# Design review of a nanobody against an NAD(P)-binding domain-containing protein

The target, an NAD(P)-binding domain-containing protein from Pseudomonadota: MQDCGVNRLLVTSTALLFPTDKLLDRILRFVARHNVRNANLMEETIRSSGLEWTIARVGFLNDKASIDYRQAEGSLPEGGGAISRAALANFLLSEAKQSVHVHNVVGISNK

The starting binder, a 120-residue nanobody: EVQLAESGGGLVEPGGSLRLSCAASGRTDRIKIMGWGRQAPGKQRELVATIDTYGKMEYVDSVKGRFTISRDNAKNTVYLQMNSLKPEDTAVYYCNAVWLGDDGFFEESWGQGTQVTVSS

A model of the two together, with the target as the first chain:
């Protein structure tokens, strides 16, 4: 078998990396500044890897049962701010099968 | 896994004062920000005031100088002192907490809300 190690990479990252002028987002960025810095370094490593990566940026996680999600490139979907762990898993599973967002950063939410 | 219970709402005349309380329970060691939001009839919920784990307080412009957020860490309780109340402050007030889940992602909890009505 040829070296078929890791060619497709799906990762979950933070929506705090999206640009924003909202006061609340600035407060959260400061409080979570170490998490934000670590997520940024992770994304830089992934982007330079040469792999077929997709980065899913999420806001707040919750344990609601819905598997439905919305998605947008470059931001969270309008009105979005939370996503259930079930819906995030559903997105990642769909992306693993269909590779719709190769080399893209996607914001994901329930609403 | 963070539950919030607020109290202290009521009816008050313009210029009056109220003090809201919010007690947190559950994984309170994970809380990074507590705060208050409000939702007036026909409007979207807006965040009003926050206090973080370092004690830094932030307010929206419409309440600066009139509202004060404070925290009692021993009781996992935050308060909102509302002075010089105006009819436009009428809303359901909700306690809010942002907390760190076991998987390293943030979660948000909201309370059930307490009605504040400012009317003559």
């Amino acid at each position: 078998m040829q070296d078929c190690g890791v060619n497709r990479l799906l990762v979950t990252s933070t929506a705090l990396l999206f640009p924003t002028d909202k006061l609340l987002d600035r407060i959260l960025r400061f409080v979570a500044r170490h998490n934000v810095r670590n997520a940024n370094l992770m994304e830089e490593t992934i982007r330079s890897s040469g792999l077929e990566w997709t980065i899913a940026r999420v806001g707040f996680l919750n344990d609601k049962a819905s598997i439905d999600y919305r998605q947008a490139e470059g931001s969270l979907p309008e009105g979005g701010g939370a996503i259930s762990r079930a819906a995030l898993a559903n997105f990642l599973l769909s992306e693993a099968k269909q590779s719709v967002h190769v080399h893209n950063v996607v914001g994901i939410s329930n609403k | 896994e963070v539950q919030l219970a607020e109290s202290g709402g009521g009816l008050v005349e313009p210029g009056g004062s109220l003090r809201l309380s919010c007690a947190a329970s559950g994984r309170t060691d994970r809380i990074k920000i507590m705060g208050w939001g409000r939702q007036a009839p026909g409007k979207q919920r807006e965040l009003v005031a926050t206090i973080d784990t370092y004690g830094k307080m932030e307010y929206v412009d419409s309440v600066k100088g009139r509202f004060t957020i404070s925290r009692d860490n021993a009781k996992n309780t935050v308060y909102l002192q509302m002075n010089s109340l105006k009819p436009e402050d009428t809303a359901v007030y909700y306690c809010n907490a942002v907390w760190l889940g076991d998987d390293g992602f943030f979660e948000e909890s909201w309370g059930q809300g307490t009605q504040v009505t400012v009317s003559s």

The site combines a hydrophobic helical stretch of the target (Leu24, Ile27, Leu28, Val31, Ala32) with the strand residues Phe60 and Leu61 and the nearby charges of Asp63 and Arg85. The binder meets the helical stretch with Ile33 in CDR1, Leu47 in the framework, and Asp52 and Glu58 in CDR2. Its CDR3 reaches from there across the strand to target Arg85. Numbering is sequential along each chain and follows no antibody scheme.

All structures here, and all effects of substitutions on binding, are computed rather than measured. Each candidate is compared with the parent sequence, the best design up to that point.

1. I33Y, in CDR1, is predicted to weaken binding greatly. Ile33 rests against target Leu28 and Val31, whereas tyrosine meets Leu24 and Leu28. Binder Asp52 also loses target Val31, and binder Val98 loses Leu28, suggesting that the larger ring disturbs the packing around it.

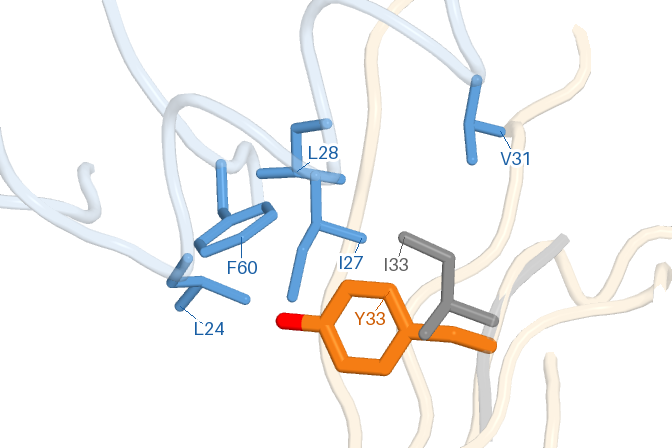
I33Y near target Leu24, Leu28 and Val31, with the old side chain in gray, the new one in orange and target residues in blue. Dashes in these pictures mark polar contacts in a single prediction; the text follows the consensus of the predictions, so the two can differ.

2. K32R, in CDR1, leaves predicted binding about the same. Lys32 only grazes target Val31, and arginine lies more fully against it while keeping the positive charge. The closer contact brings no clear benefit, and the parent sequence keeps lysine.

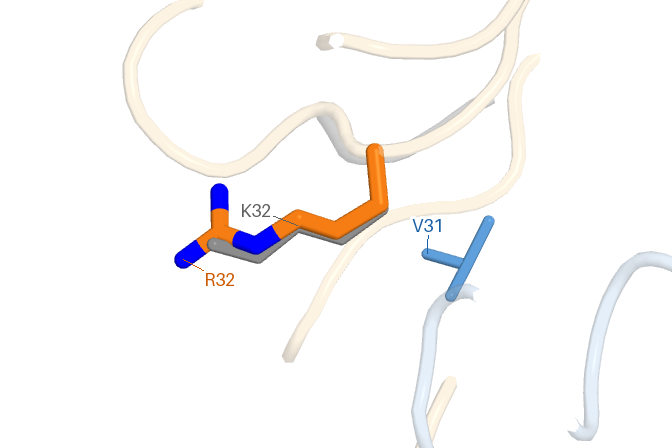
K32R beside target Val31.

3. F106Q, in CDR3, is expected to reduce affinity sharply. Phe106 contacts target Ala32 and Phe60, and its backbone forms a hydrogen bond with that of target Leu61. Glutamine retains the bond and the Phe60 contact but loses Ala32. A polar amide is probably a poor match for this nonpolar surface.

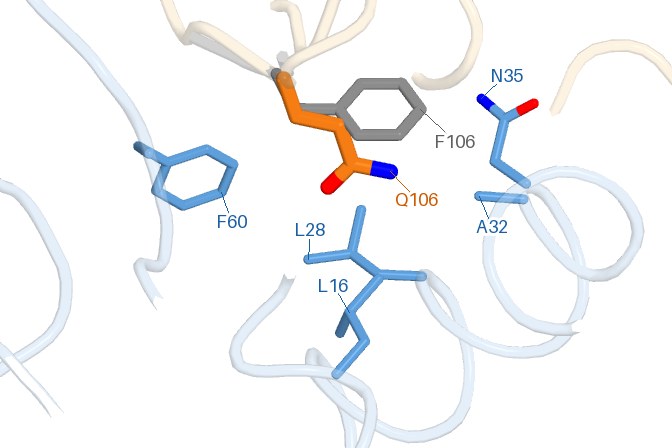
F106Q among target Leu16, Leu28, Ala32 and Phe60.

4. With E108G, in CDR3, predicted affinity is essentially unchanged. Glu108 lies against target Phe60, which glycine hardly reaches. Binder Phe106 gains target Leu16 and Leu28, while other contacts lapse, including that of binder Val98 with Leu28. The glutamate side chain appears dispensable, but the substitution is not adopted.

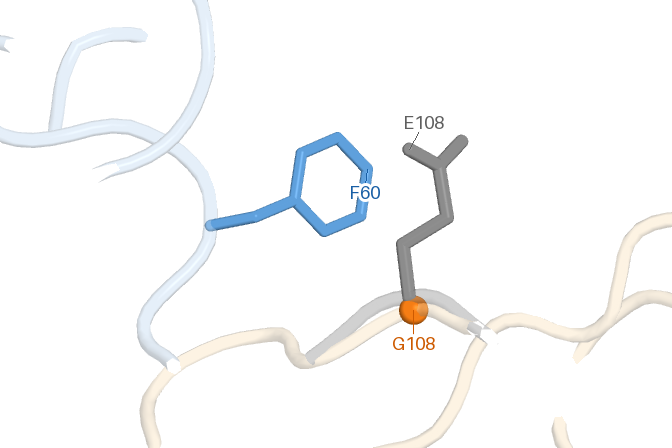
E108G next to target Phe60.

5. F106Y is about level with the parent sequence by the score. Tyrosine preserves the contacts with target Ala32 and Phe60 and the backbone bond to Leu61. In this setting the added hydroxyl seems to be accommodated without contributing anything, and Phe106 stays.

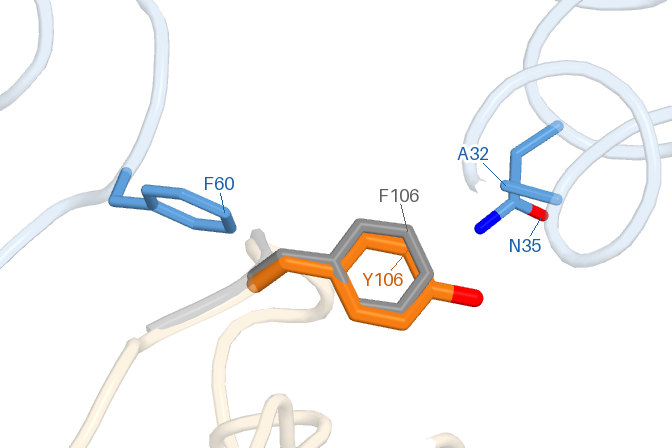
F106Y with target Ala32, Asn35 and Phe60.

6. The CDR3 candidate E107K is predicted to bind far more weakly. Glu107 touches target Leu61 and forms a salt bridge with Arg85, although it also sits near the negative Asp63. The lysine variant cannot be placed reliably on the target, so its contacts are unknown. Replacing attraction to Arg85 with repulsion is a plausible cause.

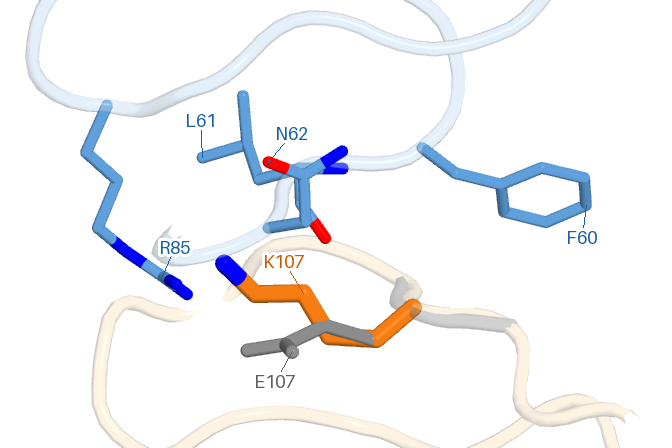
E107K laid onto the earlier design's pose, near target Leu61, Asn62 and Arg85.

7. E107V is predicted to diminish binding. Valine keeps the contact with target Leu61 but cannot pair with Arg85. Elsewhere, binder Ile33 trades target Val31 for Leu24, and binder Tyr54 gains Phe30 and Val31. The salt bridge apparently matters more than any relief of repulsion from target Asp63.

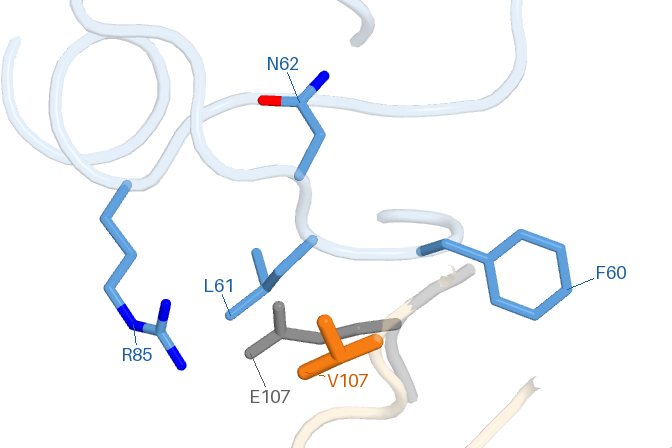
E107V beside target Phe60, Leu61 and Arg85.

8. E108H is far inferior by the score. Glutamate lies on target Phe60, but the histidine variant yields no dependable model of the complex, so contacts cannot explain the result. Since glycine is tolerated here, the trouble probably comes from introducing the imidazole ring more than from removing the acid.

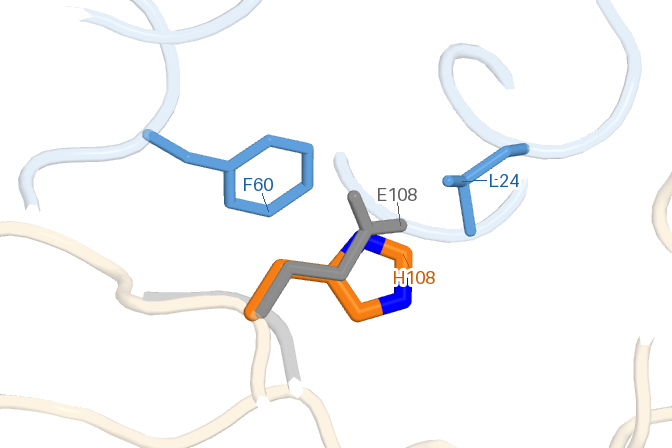
E108H with target Leu24 and Phe60.

9. F106L is expected to leave affinity about where it is. Leucine holds target Phe60 and the backbone bond to Leu61 but gives up Ala32, while the backbone of binder Gly104 gains a hydrogen bond to target Asn35. Glutamine also loses Ala32 and fares much worse, which points to hydrophobic character as the more important feature. The parent sequence is unchanged.

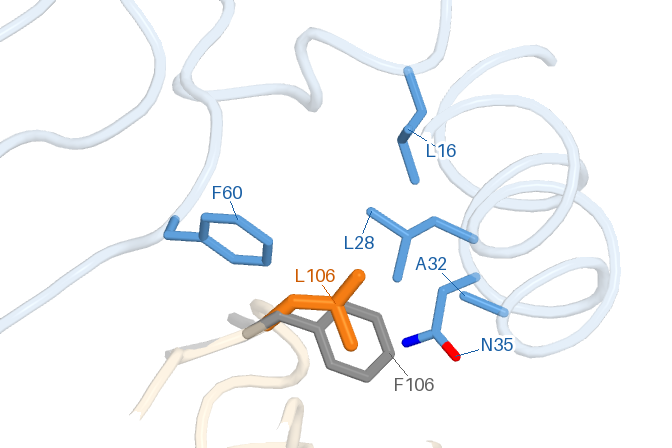
F106L among target Leu28, Ala32, Asn35 and Phe60.

10. E107H is predicted to weaken binding severely. Histidine still touches target Leu61, but the salt bridge to Arg85 is gone, and new contacts elsewhere, such as binder Tyr54 with target Phe30, do not compensate. Together with lysine and valine, this suggests that position 107 needs its negative charge.

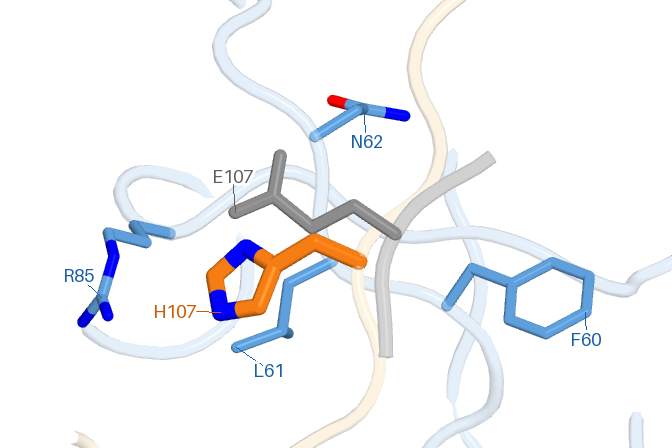
E107H near target Leu61, Asn62 and Arg85.

11. D103T, in CDR3, is expected to reduce affinity greatly. Asp103 also forms a salt bridge with target Arg85, whereas neutral threonine finds no lasting partner. Binder Ile33 loses target Val31 and binder Glu58 loses Ile27, though other contacts appear. The cost may reflect the missing charge, the wider rearrangement or both.

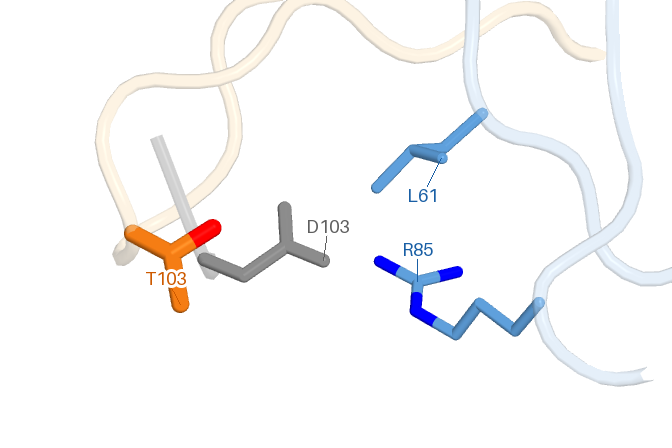
D103T with target Leu61 and Arg85.

12. V98M, in CDR3, is predicted to strengthen binding. Val98 touches target Leu28 and Phe60, and methionine keeps both while extending to Leu24. Its longer, flexible side chain probably fills the hydrophobic space between helix and strand better. Binder Ile33 loses target Val31, but binder Tyr54 settles against Phe30 and Val31 and forms a hydrogen bond with target Arg33. This candidate becomes the parent sequence.

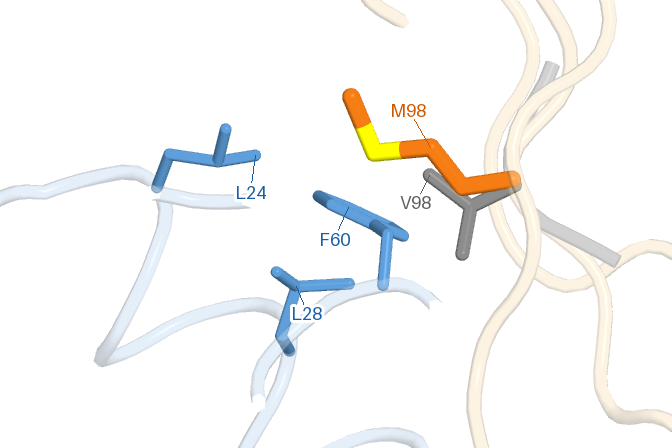
V98M among target Leu24, Leu28 and Phe60.

13. The F106V candidate is predicted to bind much more weakly. In the new parent sequence, Phe106 contacts target Leu16, Leu28, Ala32 and Phe60. Valine retains only Phe60 and the backbone bond to Leu61. Hydrophobicity alone seems insufficient, as this short, branched side chain cannot span the same surface.

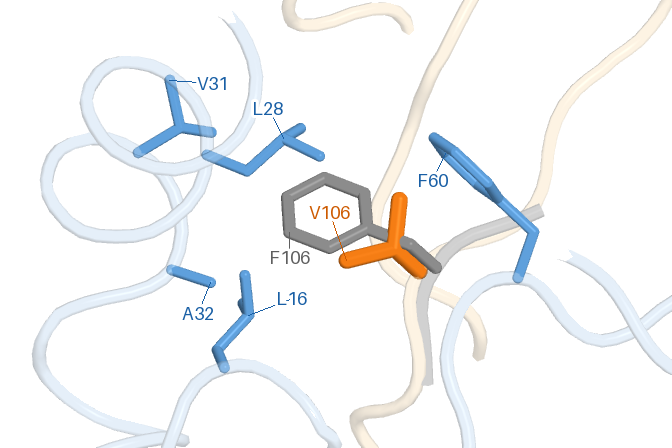
F106V with target Leu16, Leu28, Ala32 and Phe60.

14. Y54W, in CDR2, is inferior by the score. Tyr54 lays its ring on target Phe30 and Val31 and hydrogen-bonds to Arg33, while tryptophan makes no persistent contact. Binder Asp52 also loses target Val31, and binder Met98 loses Leu28. The bulkier indole, which lacks the hydroxyl, probably cannot sit as tyrosine does.

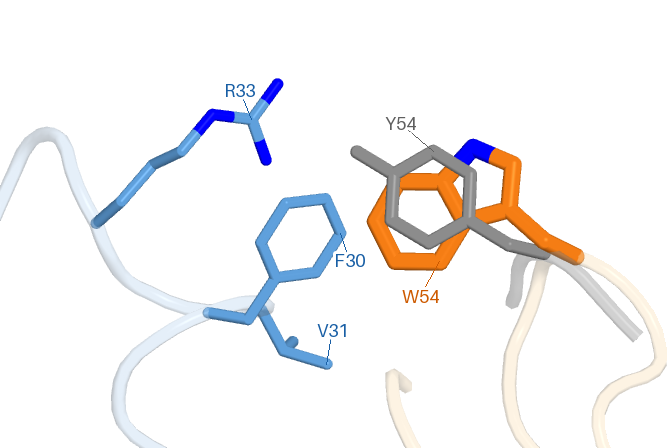
Y54W beside target Phe30, Val31 and Arg33.

15. L100S, in CDR3, is predicted to diminish binding sharply. Leu100 only brushes target Ala32 and Asn35, and serine has no stable contact, so the direct loss looks too small to explain the result. However, binder Asp52 and Tyr54 both lose target Val31, and Tyr54 loses Phe30. Leucine may help hold the neighbouring loops against the helix.

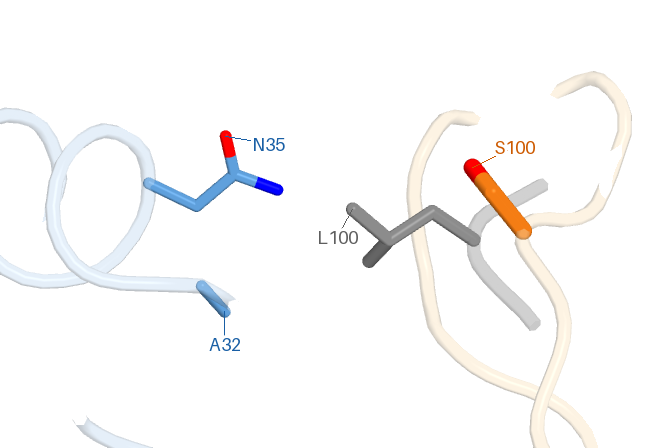
L100S near target Ala32 and Asn35.

16. F105L, in CDR3, is expected to enhance affinity. Phe105 lies across target Thr12, Ser13, Val58 and Leu61, whereas leucine contacts Thr14 and Leu61. Binder Leu100 now rests on target Ala32, so the smaller side chain may let the loop seat better. Binder Asp103 loses its salt bridge to target Arg85, which suggests that this pairing is not essential here. F105L joins V98M in the parent sequence.

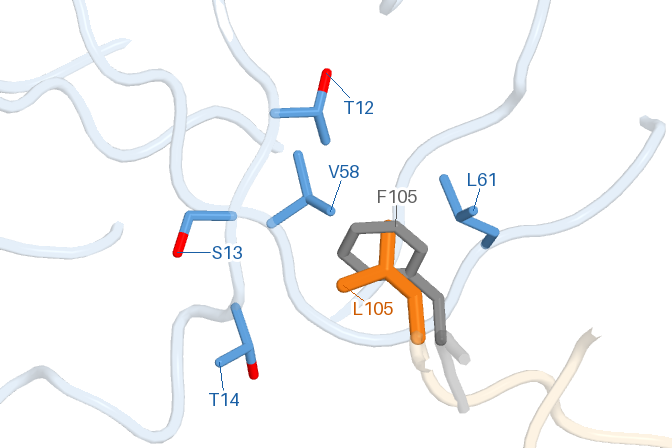
F105L with target Thr12, Ser13, Thr14, Val58 and Leu61.

17. L100F is far inferior by the score. Leucine touches target Ala32, and phenylalanine adds Val31 and Asn35, while the backbone of binder Gly104 bonds to Asn35. In exchange, binder Ile33 loses target Ile27, binder Asp52 loses Val31, and binder Tyr54 loses its hydrogen bond to target Arg33. The ring seems to make room for itself at the expense of CDR1 and CDR2.

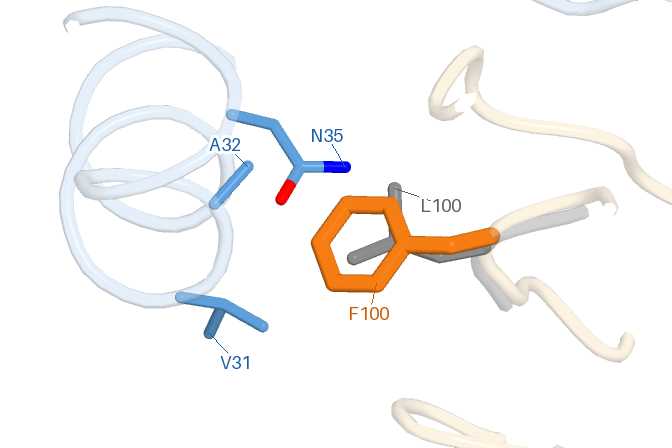
L100F beside target Val31, Ala32 and Asn35.

18. F106Y, now alongside Met98 and Leu105, is predicted to weaken binding greatly. Phe106 sits among target Leu16, Leu28, Ala32 and Phe60, but no trustworthy arrangement emerges for the tyrosine variant. The same substitution is neutral in the starting design. A more enclosed ring may now have no room for a hydroxyl, although there are no contacts to confirm this.

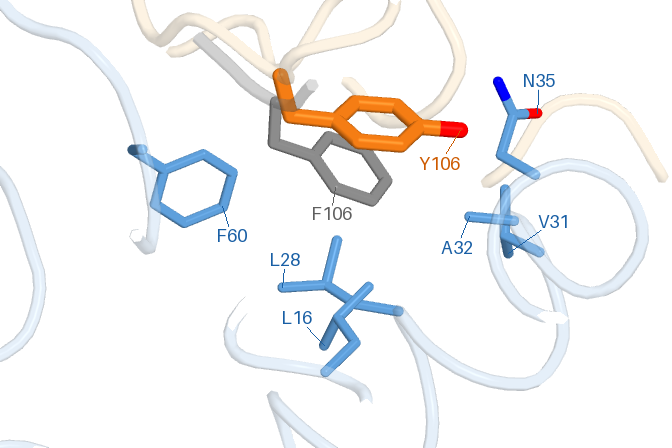
F106Y among target Leu16, Leu28, Ala32 and Phe60.

The best design carries V98M and F105L: EVQLAESGGGLVEPGGSLRLSCAASGRTDRIKIMGWGRQAPGKQRELVATIDTYGKMEYVDSVKGRFTISRDNAKNTVYLQMNSLKPEDTAVYYCNAMWLGDDGLFEESWGQGTQVTVSS

It is predicted to bind far more tightly than the starting design, and its interface is modelled with confidence.

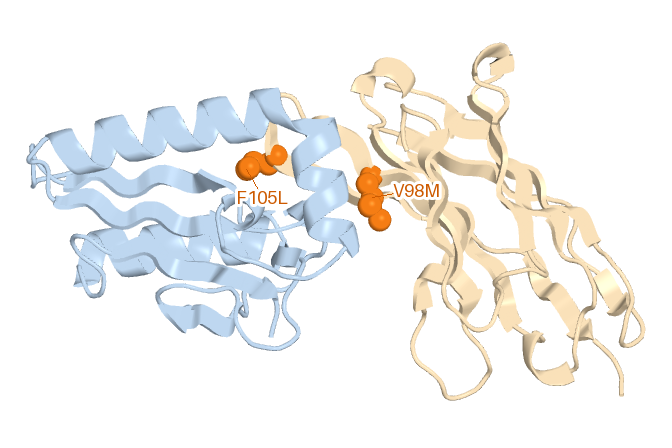
The whole final complex, with the target in pale blue, the binder in pale orange and the side chains of Met98 and Leu105 as orange spheres.

The predictions favor a binder whose CDR3 fits hydrophobic side chains of well-matched size between the target's helical stretch and its strand. Position 98 benefits from methionine, which reaches target Leu24, Leu28 and Phe60, and position 105 does better with leucine than phenylalanine. Phenylalanine is the safest choice at 106, where it covers target Leu16, Leu28, Ala32 and Phe60 while its backbone bonds to Leu61. Leucine and tyrosine are tolerated there in the starting design, but the tyrosine result shows that such tolerance can vanish as other positions change.

Around this core, the predictions favor binder Glu107 for its pairing with target Arg85, binder Tyr54 for its combination of ring packing and a hydrogen bond, and medium-sized aliphatic side chains at binder positions 33 and 100. Asp103 is worth keeping, although its salt bridge is absent from the final model. Arginine at binder position 32 and glycine at 108 make little difference in the starting design.

The choices to avoid in the binder are larger rings at 33, 54 and 100, serine at 100, threonine at 103, glutamine or valine at 106, a neutral or positive residue at 107, and histidine at 108. Extra contact at one position is a poor guide to predicted affinity unless the rest of the interface is considered with it.